Student: The target is the Imm-5-like domain-containing protein: MRDIRFVAEHRGGLLKKEDHCLLMNWACDCAEHVFPLYGDIKDLRVKKAISAGRDWAEGIAPVGDAIKAAREVHSAAGESTDSLFAVIARSAGHAAATAHMADHCVGAAGYALKAVRIAGKAVDEERKWQDDKLSLKVRELVLSAREMKRI

The starting minibinder is: FYFLEILQIIKKKTKKKARKKKKKLKKKGASPEELEAFEDEVQVLLDDFEFEIEELDDKMAKAKASGDKKKEKKLLKKFKRAIKRFLRKIRRVL

Modelled complex:
Amino acid sequence: MRDIRFVAEHRGGLLKKEDHCLLMNWACDCAEHVFPLYGDIKDLRVKKAISAGRDWAEGIAPVGDAIKAAREVHSAAGESTDSLFAVIARSAGHAAATAHMADHCVGAAGYALKAVRIAGKAVDEERKWQDDKLSLKVRELVLSAREMKRI
Amino acid sequence: FYFLEILQIIKKKTKKKARKKKKKLKKKGASPEELEAFEDEVQVLLDDFEFEIEELDDKMAKAKASGDKKKEKKLLKKFKRAIKRFLRKIRRVL
């Protein structure tokens, strides 16, 4: 059963639109933070996923654009033989998918931690950075969900 | 709008079967690396499936709002095909 705290009010859940947008921007922050681990990301689908997600949170793009971008960048991940690029792309895909179902934001953070681990960097430091970036309004929600998923 | 509910049911069943398979692999001596690769393969298939179903859910909501019954029927066919495709793919892993 999906956690109703991550289900939007218009779908019968508890998540207010303002908080949903905070979760989207946080998911995008998590994904973008690890882009430098790869260096120059030439596949435009990665940055397109982030811009679609942020545009949705700003109210200037529809959910459908973010969903489409999420599928496209997830395809980019599947096409790649570079494991670091693939998890970075999947983080971006989950960030964009947050527009549709907000619990994808936890997936974006989780894939970003996996990118840090693959790159040989300190996963616990990145997790702390991610948690510190959370708006206070949604921090307890996300931290409890992360604890339940052990992410 | 049953797409997301059915998605959650299928995800739950798949995760349960994956946990059983992981225990079996561990008992047979699978390394931590092999167990992680197995979990990663399952998660990629689940992600692909979830993203596809969520897109169909969004399109179905729009079709229902506009009263487009032809589109609703077409989307239902796509939903059924997506489930069959996922079940074929995951069976090869589990």

Tutor: Every structure and binding outcome here is a computer prediction, not a measurement.

Student: The first trial is D48N. What happens to a binder aspartate that hydrogen-bonds to target H74?

Tutor: The ranking hardly moves, and the swap is not kept. N48 only grazes H74, so that bond seems dispensable.

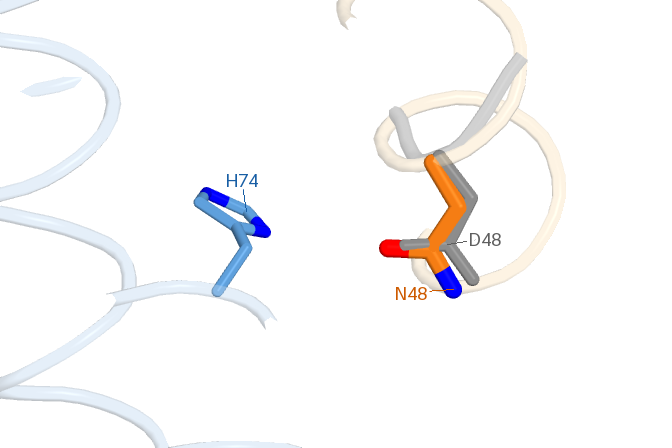
D48N beside target H74, with the old side chain gray, the new one orange and target residues blue. In every panel, a dashed line is a polar contact in that particular model; the text goes by what most predictions agree on, which may be fewer bonds.

Student: And D47N? That aspartate rests against target H74 and hydrogen-bonds to H94 and Y111.

Tutor: It is less likely to bind, by the model. N47 keeps the H74 and Y111 contacts but loses the bond to H94, which a charged carboxylate probably accepts better than an amide.

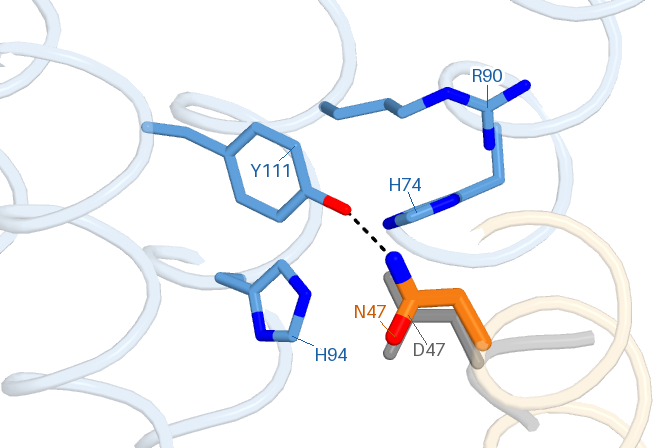
D47N with target H74, R90, H94 and Y111.

Student: What about L4Q/E52L/E55N? Binder L4 touches target H100, E52 touches R71, and E55 lies against I67 and forms a salt bridge with R71.

Tutor: This ranks lower. Q4 gains hydrogen bonds to target R2 and H100, but L52 scarcely reaches R71 and N55 loses the salt bridge. Removing the acids near that arginine may be the cost, though no swap is isolated.

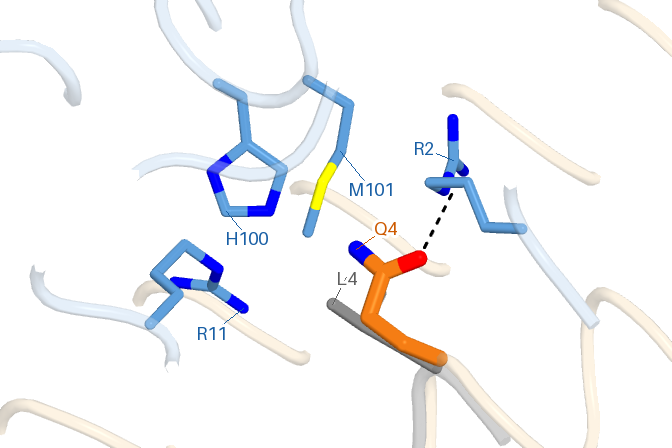
L4Q with target R2, R11, H100 and M101.

Student: Next is E36S/D40T/D48N. Besides D48's bond to target H74, E36 pairs with target R117 and D40 with K114.

Tutor: The design ranks far lower. S36 and T40 make no lasting contact, and N48 only brushes the target. Since D48N alone changes little, the lost salt bridges are the likelier cause, perhaps compounded by shedding so much negative charge.

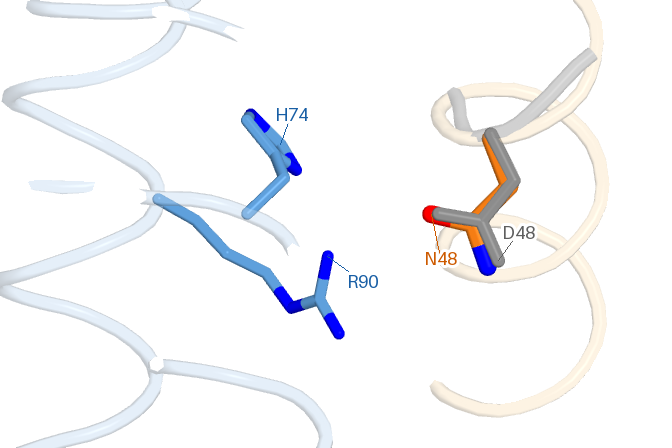
D48N with target H74 and R90.

Student: How does E54K fare? E54 forms a salt bridge with target R2, touches H100 and hydrogen-bonds to H104.

Tutor: By the model, it is much less likely to bind. K54 still bonds to H104, but the bridge to R2 disappears, as does binder E50's. A positive charge beside that arginine probably unsettles both pairings.

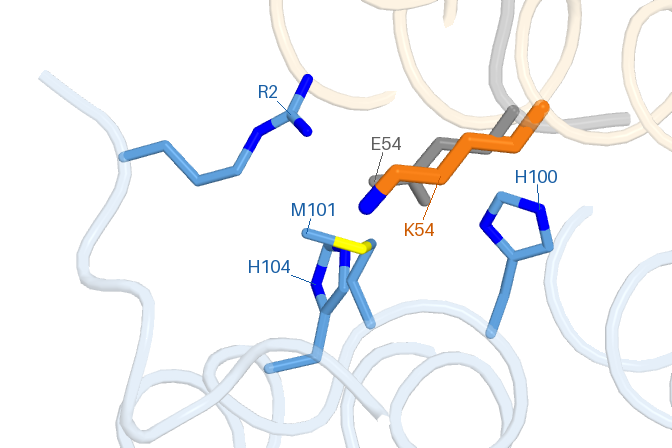
E54K with target R2, H100, M101 and H104.

Student: What of F51Y/E54Q/E55M? F51 nestles among target H74, H94, A97 and H104, while the glutamates pair with R2 and R71.

Tutor: It falls far down the ranking. Y51 shifts away from H94 and H104 toward I67, A70 and R71, and both salt bridges vanish. The added hydroxyl may fit poorly, but the lost charges could equally explain the result.

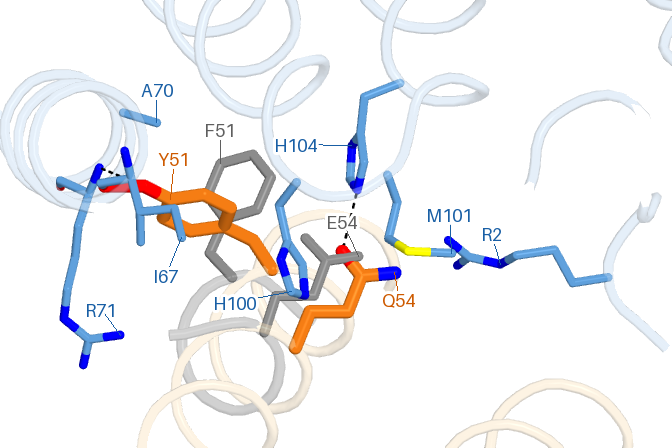
F51Y and E54Q with target R2, I67, A70, R71, H100, M101 and H104.

Student: And L7Y, where a leucine in the binder's first helix just skims target R2?

Tutor: It ranks about level, so the starting sequence remains the working design. Y7 finds no stable partner on the target, which suggests this position contributes little.

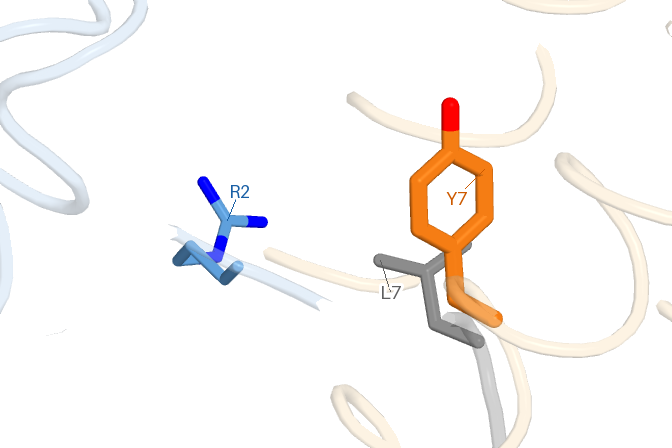
L7Y near target R2.

Student: What does D58Y do? D58, on the binder's second helix, leans on target I67.

Tutor: It ranks higher and becomes the working design. Y58 spreads across target V63, G64, I67 and H100, while binder L4 moves from H100 to M101. A broad ring probably suits this largely nonpolar patch better than a small charged group, and glycine's lack of a side chain leaves it room.

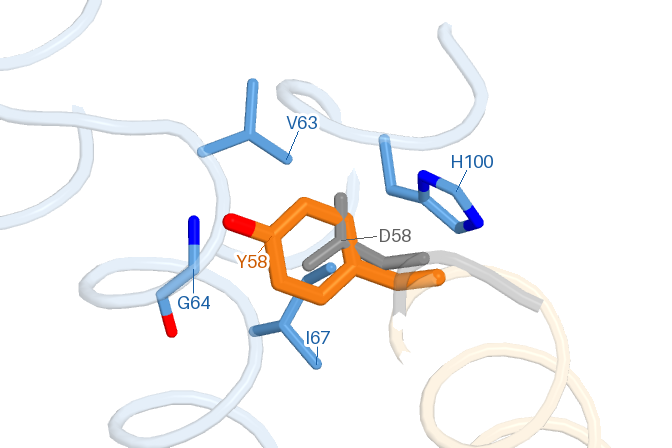
D58Y with target V63, G64, I67 and H100.

Student: With Y58 in place, what about L4F/E50L/E54R? L4 touches target M101, and both glutamates pair with R2 and contact H104.

Tutor: That is far less likely to bind, by the model, which cannot place the binder reliably, so there are no new contacts to trust. Stripping R2 of its acidic partners and adding an arginine nearby plausibly causes repulsion, though F4 could contribute.

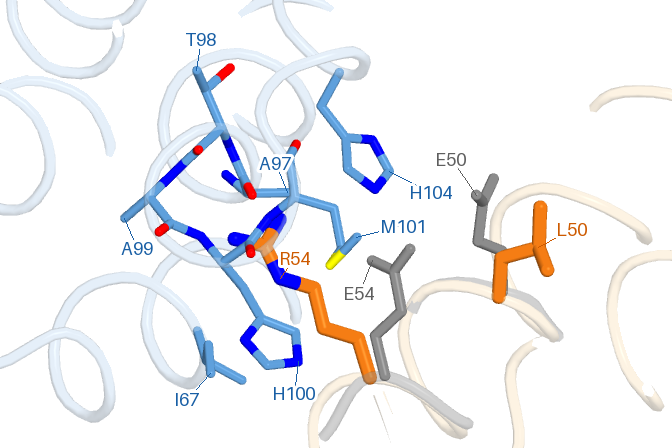
E54R and E50L, overlaid on the working design's pose, with target I67, A97, T98, A99, H100, M101 and H104.

Student: And E54V alone? E54 now also touches target M101 and has a backbone hydrogen bond with H100.

Tutor: It ranks lower. V54 contacts I67 and H100 but makes neither the hydrogen bonds nor the R2 bridge, and binder E50 again loses its own bridge. Nonpolar contact apparently cannot replace this polar network.

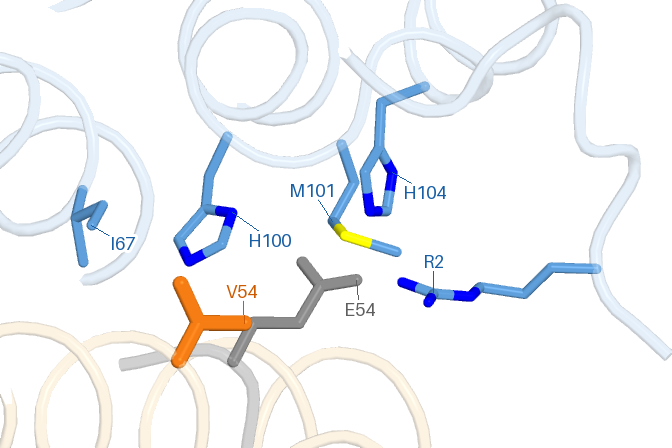
E54V with target R2, I67, H100, M101 and H104.

Student: Consider V44D/D47Y/Y58Q. V44 touches target R90, D47 bonds to H94 and Y111, and Y58 covers the patch around V63.

Tutor: The result ranks far lower. D44 gains salt bridges to R90 and K114, but Y47 loses the hydrogen bonds and Q58 reaches only I67. Those losses seem to outweigh the new pairings, though the swaps cannot be judged separately.

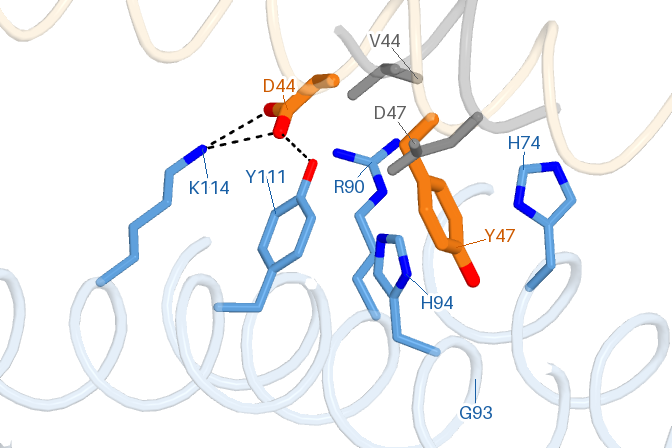
D47Y and V44D with target H74, R90, G93, H94, Y111 and K114.

Student: What about D40N/E54L/E55K? These acids pair with target K114, R2 and R71, respectively.

Tutor: Binding is much less likely, by the model. N40 keeps a hydrogen bond to K114, L54 makes only packing contacts, and K55 puts a positive charge beside R71. Lost attraction and added repulsion probably act together.

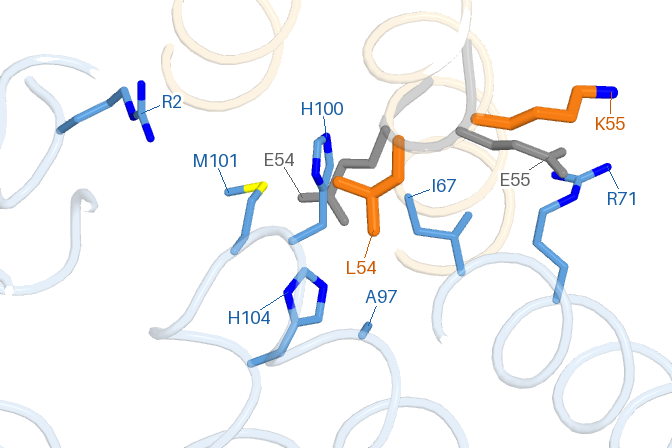
E54L and E55K with target R2, I67, R71, A97, H100, M101 and H104.

Student: And K15R, at a first-helix lysine with no lasting target contact?

Tutor: The ranking is essentially unchanged, and the swap is dropped. R15 keeps the charge and also stays clear of the target, so the interface probably feels little difference.

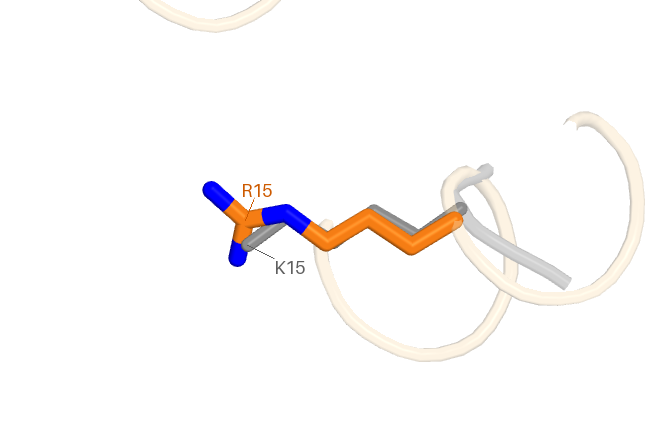
K15R, with no target residue near enough to draw.

Student: What happens with D47E? D47 lies against target H74 and bonds to H94 and Y111.

Tutor: It is about as likely to bind, by the model, and D47 stays. E47 leaves H74 but preserves both hydrogen bonds. Set beside D47N, this suggests the carboxylate matters more than the side chain's length.

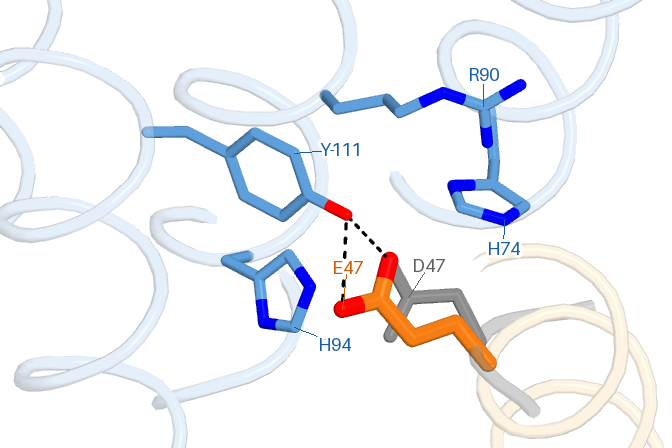
D47E with target H74, R90, H94 and Y111.

Student: Then E36G/D47Y/F51Y? E36 pairs with target R117, D47 bonds to H94 and Y111, and F51 sits among H74, G93, H94, A97 and H104.

Tutor: This ranks far below the working design. G36 loses the salt bridge, Y47 loses the hydrogen bonds, and Y51 shifts to A70 and R71. The missing carboxylate at 47 is a likely contributor, and tyrosines one helical turn apart may crowd the site.

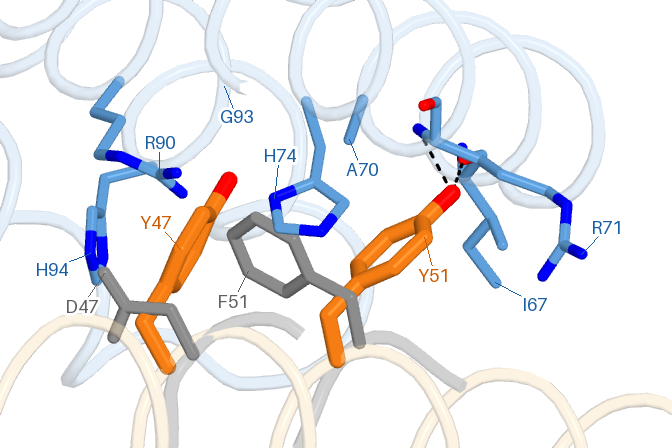
F51Y and D47Y with target I67, A70, R71, H74, R90, G93 and H94.

Student: How about E36L/V44I/D47E? That alters the partners of target R117, R90, and H94 with Y111.

Tutor: It ranks roughly even and is not carried forward. I44 still touches R90, E47 keeps the hydrogen bonds, and L36 has no stable contact. The R117 bridge therefore looks expendable here, although a new bond from binder Q43 to target Y111 may compensate.

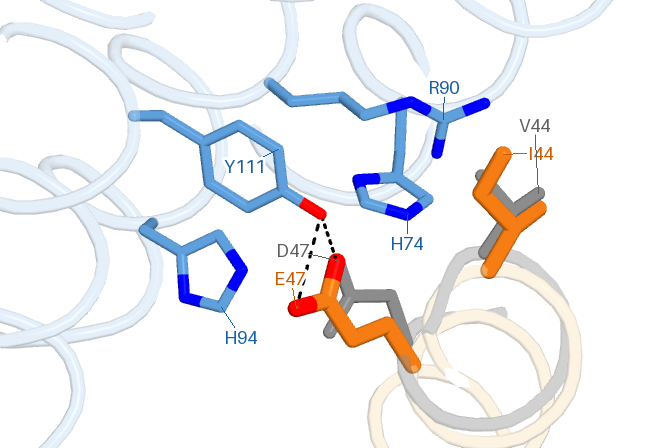
D47E and V44I with target H74, R90, H94 and Y111.

Student: And E33A/V44G/F51M? E33 has no lasting target contact, V44 touches target R90, and F51 occupies the site between H74 and H104.

Tutor: It is more likely to bind, by the model, and becomes the working design. A33 stays off the target, G44 hardly meets R90, and binder D47 now touches that arginine. M51 lies against A70, R71, H74 and A97. Flexible methionine may fit more comfortably, but Y51 also shifts toward A70 and R71, so contacts alone don't explain the gain, and no single swap earns the credit.

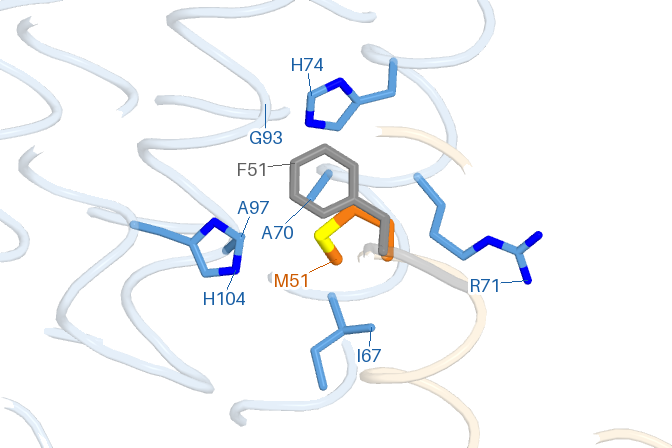
F51M with target I67, A70, R71, H74, G93, A97 and H104.

Student: Which design is best overall?

Tutor: That one, carrying E33A/V44G/F51M/D58Y. It ranks higher than the start, and its interface is predicted with confidence: FYFLEILQIIKKKTKKKARKKKKKLKKKGASPAELEAFEDEVQGLLDDFEMEIEELDYKMAKAKASGDKKKEKKLLKKFKRAIKRFLRKIRRVL

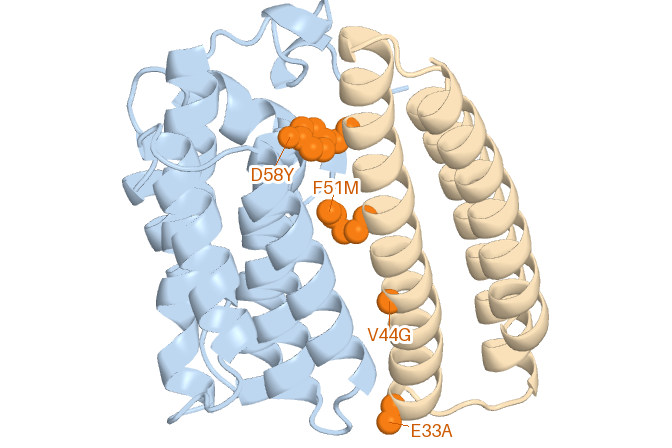
The whole final complex, with the target pale blue, the binder pale orange and side chains that differ from the start as orange spheres.

Student: So what does this target want from a binder?

Tutor: The predictions favor an acidic helix face, here the binder's second helix, against the target's arginines, lysine and histidines. Binder position 47 wants aspartate or glutamate for target H94 and Y111, and 54 wants glutamate for R2, H100 and H104. Acids at 40, 50 and 55 also seem worth keeping for target K114, R2 and R71, though that evidence comes only from combined swaps.

Among those charges, the predictions favor tyrosine at binder position 58, over target V63, G64 and I67, and a nonpolar side chain at 51, methionine in the best design. Binder positions 7, 15, 36, 44 and 48 look more forgiving. They argue against positive charge near target R2 or R71, against neutralizing 47 or 54, and against removing several salt bridges at once. Tyrosine at 47 or 51 appears only in combinations that rank far lower.